# Changing an antibody's contacts with a DsrE/DsrF-like protein

A phenylalanine on a helix marked this site on the target, a DsrE/DsrF-like family protein. It shared the surface with aliphatic side chains and several acidic ones, all facing an antibody Fv.

Target: MELMKVVFHINEIDKWKTVLANTNNFIKDIGKENVKVEIVANGAAVLIFATSDQNKKNIEIDEISRLSTIGVKINLCKNSLIGFDINDTTLPEYTEVVPSAITKLVKLQMEGYAYIKP

Starting antibody: VH: QVQLVQSGAEVKKPGASVKVSCKAFGYGFIYALIHWVRQAPGQGLEWVGWIFIYLGVARYAQKFQGRVTMTRDTSISTAYMELSRLRSDDTAVYYCAREDVNSEVNAMEYWGQGTMVTVSS VL: DIQMTQSPSSVSASVGDRVTIACQASQSISDNLNWYQQRPGKAPQLLIYKASNLLSGVPSRFSGSGSGTDFTLTINSLQPEDFATYYCQQDIRQPLTFGGGTKLEIK

Here is the predicted structure of the unmutated complex.
């Protein structure tokens, strides 16, 4: 089976629920061995990770962590993190900080990822 | 319509603490950043910090780190700022201001009426 | 910290005049610049966000321009209600910082 690749772009905090559901459905439909999924977050979407210094999690953070264990890549825009004073050292190990969300999205699309922004 | 209503004026002695409340009316409080901004008499505006209501996470200007705590109670749509070890140069009007993280505006769009805090011996 | 410098610190003008207020950031803030109006004894009110966007309900006689480090607020044909103090503010990074203010007084 040919590998199906998708990148989800999220820039609004209240869109995490939809993106995570879509990711789960895609993996269930195609099978985790046959997909590559990346999430690229910028803007207010990065605020979901501001909980790291409060020792609290929410349902979305728990689900993001679970998806990362099955191979979903979580990319966070550096400029957005700076804007909300989220220090890289407080982020979960599974996250990747990228210099620019736009550049990452372009690179993934050049690598054959389908672009979806819910 | 969005509205912020703050608690009344306070007079405190040096070394005391003050807790100012900011009650939100209207929709969308859960996805707000509530900023606190102060203004000493005859002076300009100074940012103290913000709290993100949904997650209860706060960030403070370094100047206030260790003396300020921002909290919220979502059941009554209220944010709080507590400033401890008060000194005379903390005398100011303290404003709460709301930024909606899902709005294109992304700025302090709605302001409370202000709370005068006077610190004197 | 990013310092915001406003000029002039005060200006006297008459109803109907055109006034410009300058704001300079100590380093580039792109277009992350907001303008507020504060009438005596009142809370500040947002006028302009992202350097040039008028908030809904703000009269069209207000305009903002600039990017990088140099920004301008322009008020065309002053009205009596425009006599107030104006603040610029950057929000590219914390701490959020305001300019020192420009007091616009009736001549």
């Amino acid at each position: 089976m040919e590998l199906m690749k998708v990148v989800f772009h999220i820039n609004e905090i209240d869109k995490w629920k939809t993106v995570l559901a879509n990711t789960n459905n895609f993996i269930k439909d195609i099978g985790k061995e046959n997909v590559k999924v990346e999430i690229v977050a910028n803007g207010a979407a990065v605020l979901i990770f501001a909980t790291s210094d409060q020792n609290k999690k929410n349902i979305e953070i728990d689900e993001i962590s679970r998806l990362s264990t099955i191979g979903v890549k979580i990319n966070l825009c550096k400029n957005s993190l700076i804007g909300f004073d989220i220090n890289d050292t407080t982020l979960p190990e599974y996250t990747e900080v990228v210099p620019s969300a736009i550049t990452k999205l372009v690179k993934l699309q050049m690598e054959g990822y389908a672009y979806i922004k819910p | 319509q969005v509205q912020l209503v703050q608690s009344g004026a306070e007079v405190k002695k040096p070394g005391a603490s003050v807790k100012v409340s900011c009650k939100a009316f209207g929709y969308g409080f859960i996805y707000a950043l509530i900023h606190w901004v102060r203004q000493a008499p005859g002076q300009g505006l100074e940012w103290v910090g913000w709290i993100f209501i949904y997650l209860g996470v706060a960030r403070y200007a370094q100047k206030f780190q260790g003396r300020v705590t921002m909290t919220r109670d979502t059941s009554i749509s209220t944010a709080y700022m507590e400033l401890s070890r008060l000194r005379s140069d903390d005398t100011a009007v303290y404003y709460c201001a709301r930024e909606d993280v899902n709005s294109e505006v992304n700025a302090m769009e709605y302001w409370g009426q202000g709370t005068m805090v006077t610190v004197s011996s | 910290d990013i310092q915001m410098t406003q000029s002039p610190s005060s200006v006297s003008a008459s109803v109907g005049d055109r006034v410009t207020i300058a704001c300079q950031a100590s380093q580039s803030i792109s277009d992350n610049l907001n303008w507020y109006q504060q009438r005596p004894g009142k809370a500040p009110q947002l006028l302009i966000y992202k350097a040039s966007n008028l908030l809904s309900g703000v009269p069209s006689r207000f305009s903002g321009s600039g990017s990088g480090t140099d920004f301008t607020l322009t008020i065309n044909s002053l009205q009596p209600e425009d006599f107030a103090t104006y603040y610029c503010q950057q929000d590219i990074r914390q701490p959020l910082t305001f300019g020192g203010g420009t007091k616009l007084e009736i001549k």

All structures and binding outcomes here were computed, not measured. Antibody residues are labelled heavy or light and numbered sequentially along each chain. Each variant was compared with its parent, the best design up to that point.

## Isoleucine in place of heavy Asn102

Swapping in isoleucine in place of heavy Asn102, in CDR-H3, gave a far weaker predicted binder. Asparagine had hydrogen-bonded to target Asp14, which an isoleucine side chain cannot do. That loss may have been responsible, but the variant could not be placed reliably.

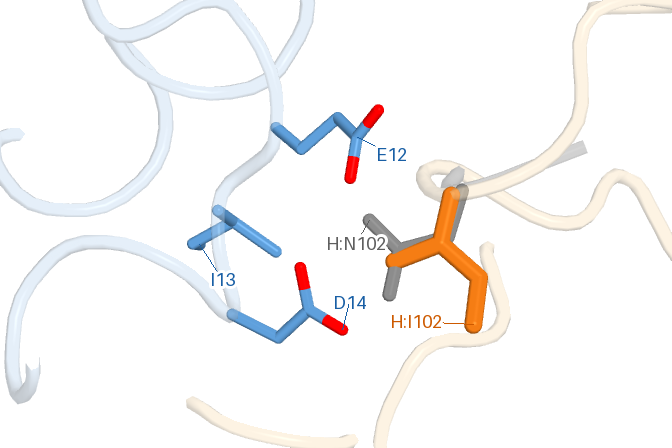
Isoleucine (orange) in place of heavy Asn102 (gray), with target Glu12, Ile13 and Asp14 (blue). These views use one predicted model apiece and draw its polar contacts as dashes; the text goes by what most predictions agree on, which may be fewer bonds.

## Tyrosine in place of heavy Phe52

The verdict on tyrosine in place of heavy Phe52, in CDR-H2, was sharply reduced predicted binding. Phenylalanine had rested against target Ile13 and Leu47. No dependable complex emerged, but a hydroxyl plausibly suited that greasy patch poorly.

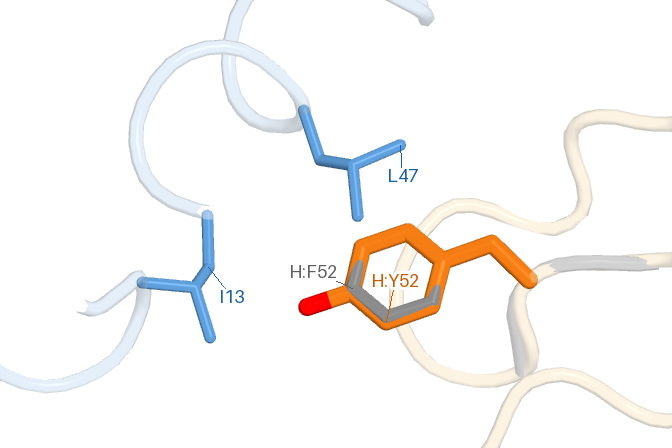
Tyrosine in place of heavy Phe52, overlaid on the parent's pose with target Ile13 and Leu47.

## Arginine in place of heavy Leu55

The expected effect of arginine in place of heavy Leu55 was much weaker binding. This CDR-H2 leucine had lain against target Ile48, Thr51 and Asn58. A long, charged side chain may have disrupted that packing, although the variant's position was uncertain.

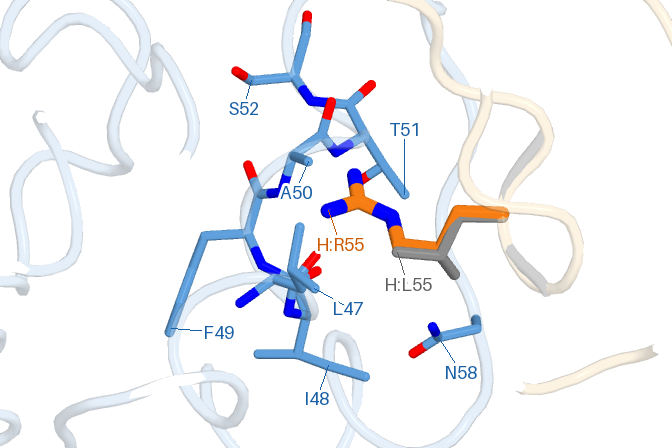
Arginine in place of heavy Leu55, overlaid on the parent's pose near target Ile48, Thr51 and Asn58.

## Lysine in place of heavy Tyr54

When lysine was introduced in place of heavy Tyr54, in CDR-H2, the modelled complex was far weaker. Tyrosine had hydrogen-bonded to target Glu60. Lysine offered a complementary charge yet yielded no trustworthy structure, suggesting that charge could not replace the ring and its hydroxyl.

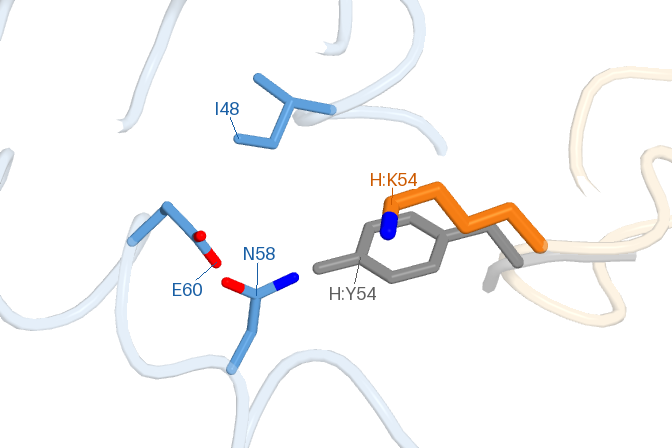
Lysine in place of heavy Tyr54, with target Ile48, Asn58 and Glu60.

## Proline in place of light Gln94

With proline in place of light Gln94, the antibody ended up a stronger predicted binder and became the parent. This CDR-L3 glutamine had only grazed target Gly83, Phe84 and Asp85, whereas proline packed against Asp85.

Elsewhere, heavy Leu33 met target Phe84, heavy Val57 met target Ser52, and light Arg93 met target Ile82. Heavy Leu55 left target Thr51, and heavy Arg59 lost its salt bridge to target Asp53. Proline restricts the backbone and may have held the loop in a better-fitting shape.

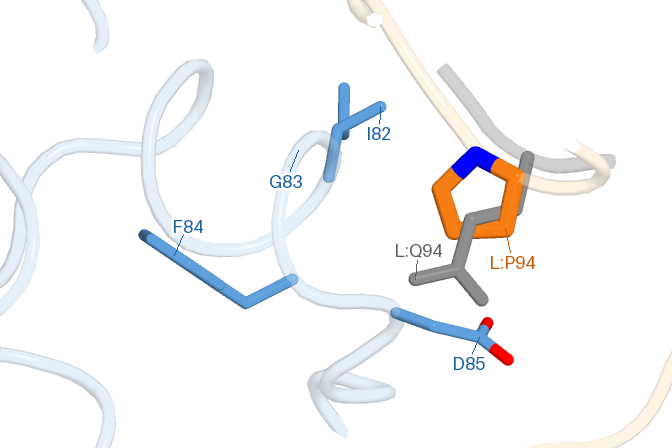
Proline in place of light Gln94, with target Ile82 through Asp85.

## Histidine in place of heavy Glu99, phenylalanine in place of light Ile92

The verdict on histidine in place of heavy Glu99 with phenylalanine in place of light Ile92 was improved predicted binding, and both were carried forward. Heavy position 99, in CDR-H3, held no lasting target contact before or after. Light position 92, in CDR-L3, went from brushing target Gly83 to brushing Ile82 too.

Heavy Leu55 regained target Thr51 and heavy Asn102 reached target Glu12, while heavy Val57 left target Ser52. Removing a negative charge may have suited this acidic site, but neither change could be credited alone.

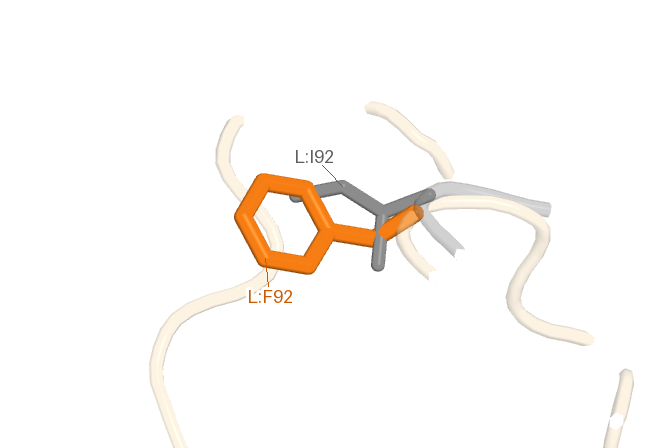
Phenylalanine in place of light Ile92, with no target residue near enough to draw.

## Asparagine in place of heavy Trp50, threonine in place of light Pro94

The expected effect of asparagine in place of heavy Trp50 with threonine in place of light Pro94 was much weaker binding. In CDR-H2, asparagine lost tryptophan's packing against target Phe84. Threonine kept contact with target Asp85 and added a hydrogen bond.

Heavy Val101 gained contact with target Phe84 as heavy Leu33 lost it. Heavy Arg59 lost its salt bridge to target Asp85, and light Arg93 left target Ile82. Together, the losses apparently outweighed the gains.

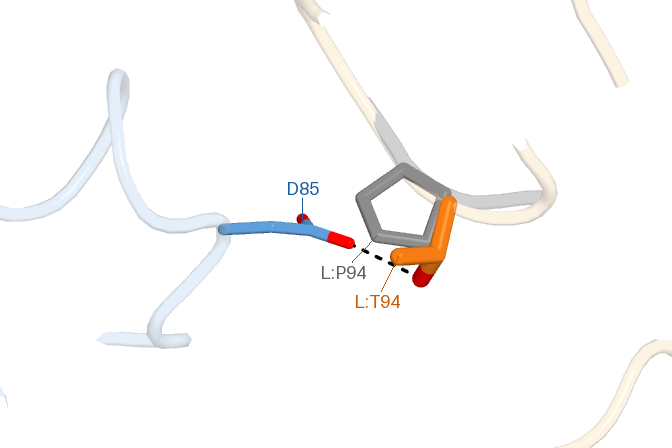
Threonine in place of light Pro94 beside target Asp85, with the parent overlaid on the new pose.

## Isoleucine in place of heavy Asn102, aspartate in place of light Pro94

When isoleucine in place of heavy Asn102 accompanied aspartate in place of light Pro94, the modelled complex was far weaker. Asparagine had touched target Glu12 and hydrogen-bonded to Asp14 and the Ile13 backbone, while proline had rested on target Asp85. No reliable arrangement emerged. Isoleucine alone had already been damaging, so aspartate's share remained unknown.

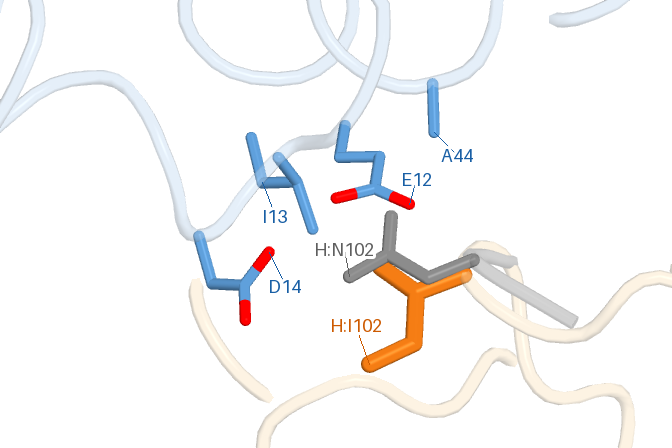
Isoleucine in place of heavy Asn102, overlaid on the parent's pose near target Glu12, Ile13 and Asp14.

## Serine in place of heavy Trp50

Swapping in serine in place of heavy Trp50 left a far weaker predicted binder. Its placement was unresolved, but small, polar serine presumably could not cover target Phe84 as tryptophan's broad rings had.

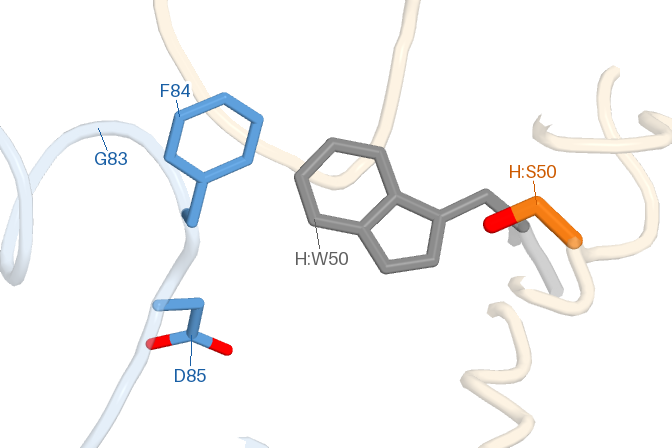
Serine in place of heavy Trp50, with target Gly83, Phe84 and Asp85.

## Tyrosine in place of heavy Phe52, on the later parent

The verdict on tyrosine in place of heavy Phe52 was again sharply reduced predicted binding. Both rings packed against target Ile13 and Leu47, so the contacts did not explain the result. The cost of burying a hydroxyl remained a possibility.

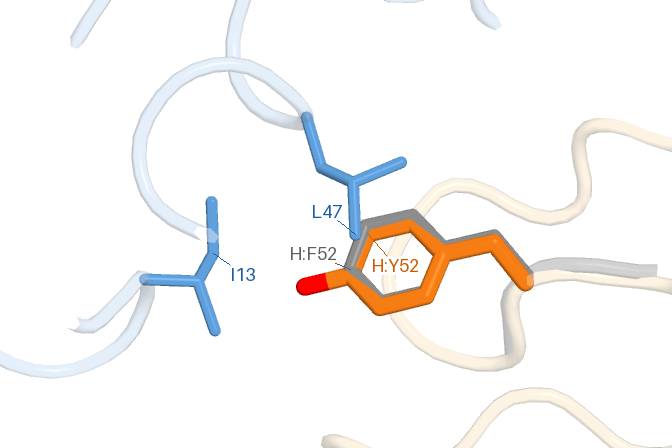
Tyrosine in place of heavy Phe52, with target Ile13 and Leu47.

## Threonine in place of heavy Val101

Threonine in place of heavy Val101, in CDR-H3, was expected to leave binding about the same, and was not kept. Valine had touched target Ala44 and Leu47, while threonine retained only Ala44. Their similar branched shapes may have made the change tolerable.

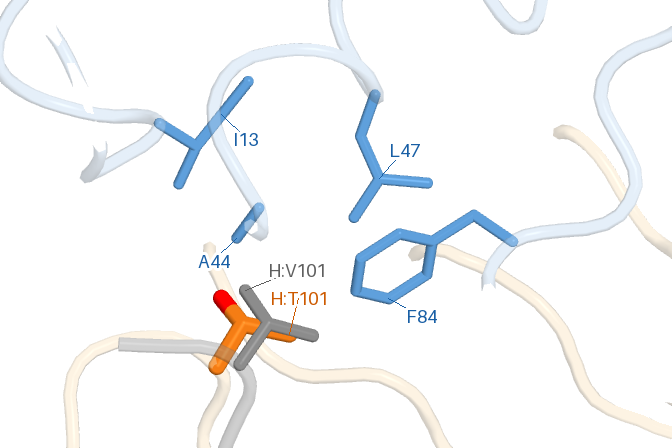
Threonine in place of heavy Val101, with target Ile13, Ala44, Leu47 and Phe84.

## Threonine in place of heavy Tyr54

When threonine was introduced in place of heavy Tyr54, the modelled complex was weaker. The hydrogen bond to target Glu60 disappeared, and no stable contact replaced it. Threonine also has a hydroxyl, but was probably too short to reach.

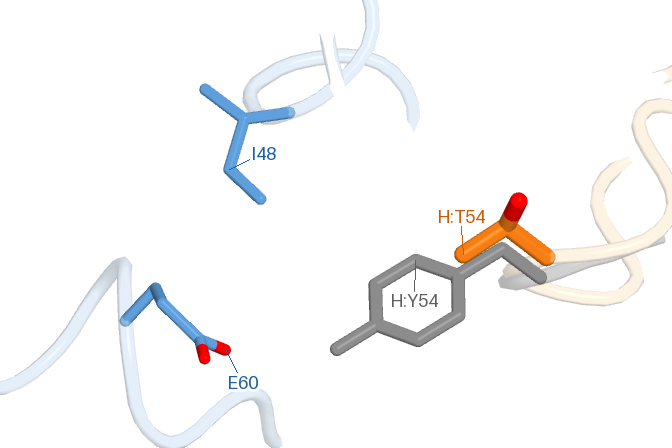
Threonine in place of heavy Tyr54, with target Ile48 and Glu60.

## Phenylalanine in place of heavy Trp50

With phenylalanine in place of heavy Trp50, the antibody ended up a weaker predicted binder. The smaller ring only skimmed target Phe84, where tryptophan had packed. The setback was milder than with serine, suggesting that the amount of aromatic surface mattered.

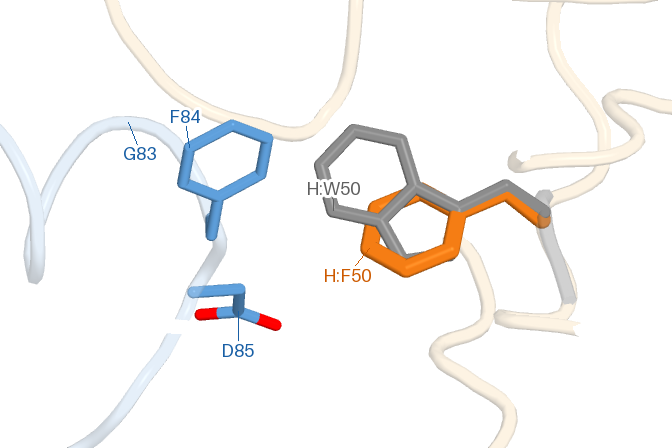
Phenylalanine in place of heavy Trp50, with target Gly83, Phe84 and Asp85.

## Alanine in place of heavy Tyr54, histidine in place of heavy Arg59

The verdict on alanine in place of heavy Tyr54 with histidine in place of heavy Arg59 was greatly reduced predicted binding. In this parent, the CDR-H2 arginine had formed salt bridges with target Asp53 and Asp85 and hydrogen bonds to the Ala50 and Asp85 backbones. Histidine is shorter and mostly neutral, and alanine cannot hydrogen-bond to target Glu60. Either could have contributed, and the variant's geometry stayed uncertain.

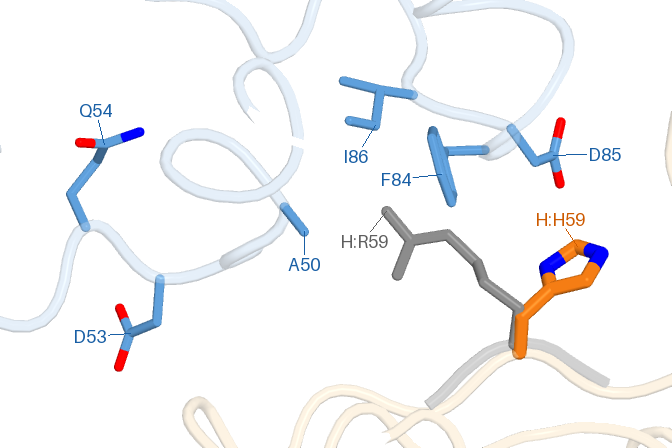
Histidine in place of heavy Arg59, near target Ala50, Asp53 and Asp85.

## Leucine in place of heavy Asn102

The expected effect of leucine in place of heavy Asn102 was weaker binding. Leucine lay against target Glu12, Ile13 and Asp14 but made neither of asparagine's hydrogen bonds. Packing alone seemed insufficient here.

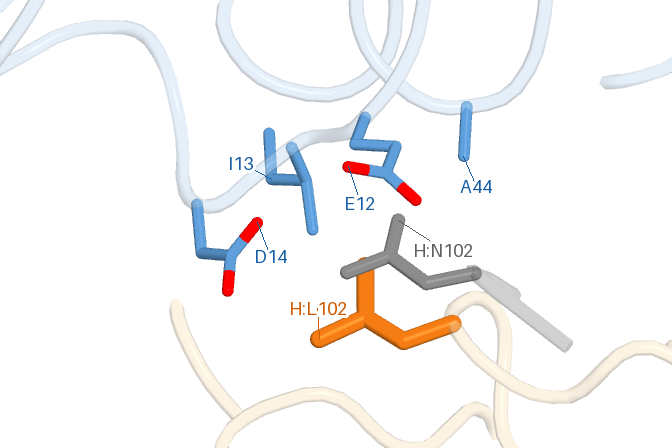
Leucine in place of heavy Asn102, near target Glu12, Ile13 and Asp14.

## Glycine in place of heavy Phe52, lysine in place of heavy Tyr54

When glycine in place of heavy Phe52 joined lysine in place of heavy Tyr54, the modelled complex was far weaker. The aromatic partners of target Ile13, Leu47 and Glu60 were gone, and no convincing fit emerged. Lysine alone had been costly earlier, leaving glycine's contribution unclear.

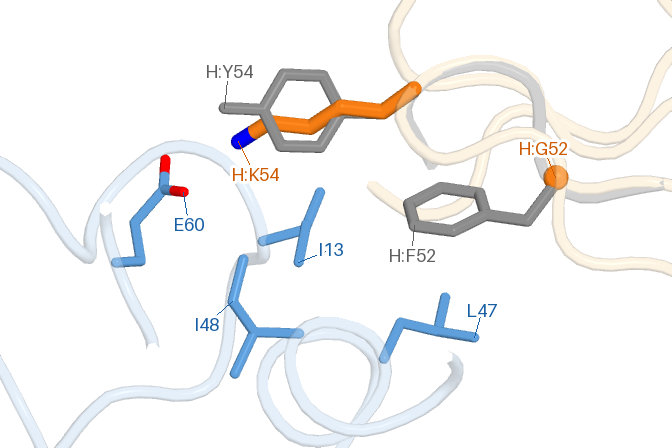
Glycine in place of heavy Phe52 and lysine in place of heavy Tyr54, overlaid on the parent's pose with target Ile13, Leu47, Ile48 and Glu60.

## Aspartate in place of heavy Asn102

Swapping in aspartate in place of heavy Asn102 gave a stronger predicted binder, which was kept. Like asparagine, it touched target Glu12 and hydrogen-bonded to the Ile13 backbone. It also packed against Ile13 and bonded to the Asp14 backbone. Backbone NH groups at the start of a helix welcome a carboxylate, which may have outweighed repulsion from the nearby Asp14 side chain.

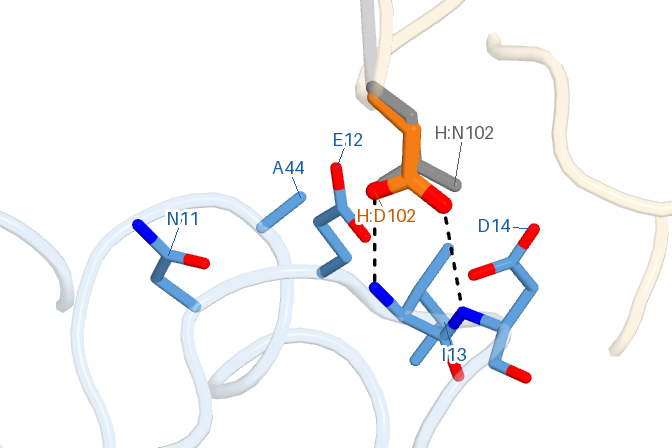
Aspartate in place of heavy Asn102, near target Glu12, Ile13 and Asp14.

## The resulting antibody

The best design combined heavy His99 and Asp102 with light Phe92 and Pro94, and was predicted to bind far better than the starting antibody.

Final antibody: VH: QVQLVQSGAEVKKPGASVKVSCKAFGYGFIYALIHWVRQAPGQGLEWVGWIFIYLGVARYAQKFQGRVTMTRDTSISTAYMELSRLRSDDTAVYYCARHDVDSEVNAMEYWGQGTMVTVSS VL: DIQMTQSPSSVSASVGDRVTIACQASQSISDNLNWYQQRPGKAPQLLIYKASNLLSGVPSRFSGSGSGTDFTLTINSLQPEDFATYYCQQDFRPPLTFGGGTKLEIK

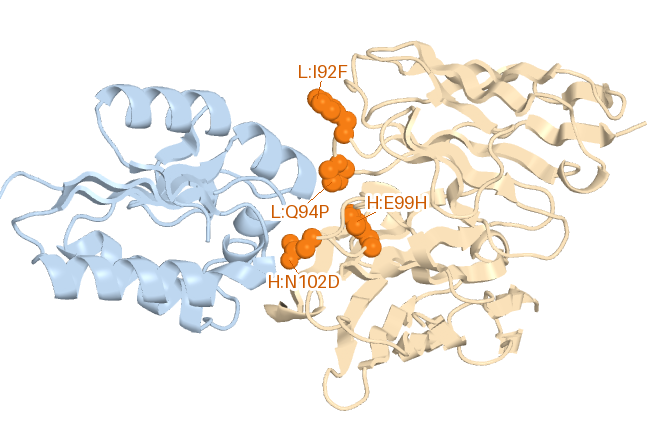
The whole final complex, with the target pale blue, the antibody pale orange and changed side chains as orange spheres.

## What this target wants from a binder

The predictions favored large aromatics in CDR-H2: heavy Trp50 against target Phe84, heavy Phe52 against target Ile13 and Leu47, and heavy Tyr54 reaching target Glu60. Heavy position 102 did best with a hydrogen-bond acceptor, especially aspartate, facing the target's Ile13 and Asp14 backbone.

Proline suited light position 94 beside target Asp85, which also formed a salt bridge with heavy Arg59, a residue never changed alone. Heavy His99 and light Phe92 were supported only as a pair, and heavy Val101 tolerated threonine.

The predictions argued against shrinking heavy Trp50 or Tyr54, adding a hydroxyl to heavy Phe52, putting a positive charge in place of heavy Tyr54 or Leu55, and making heavy position 102 hydrophobic.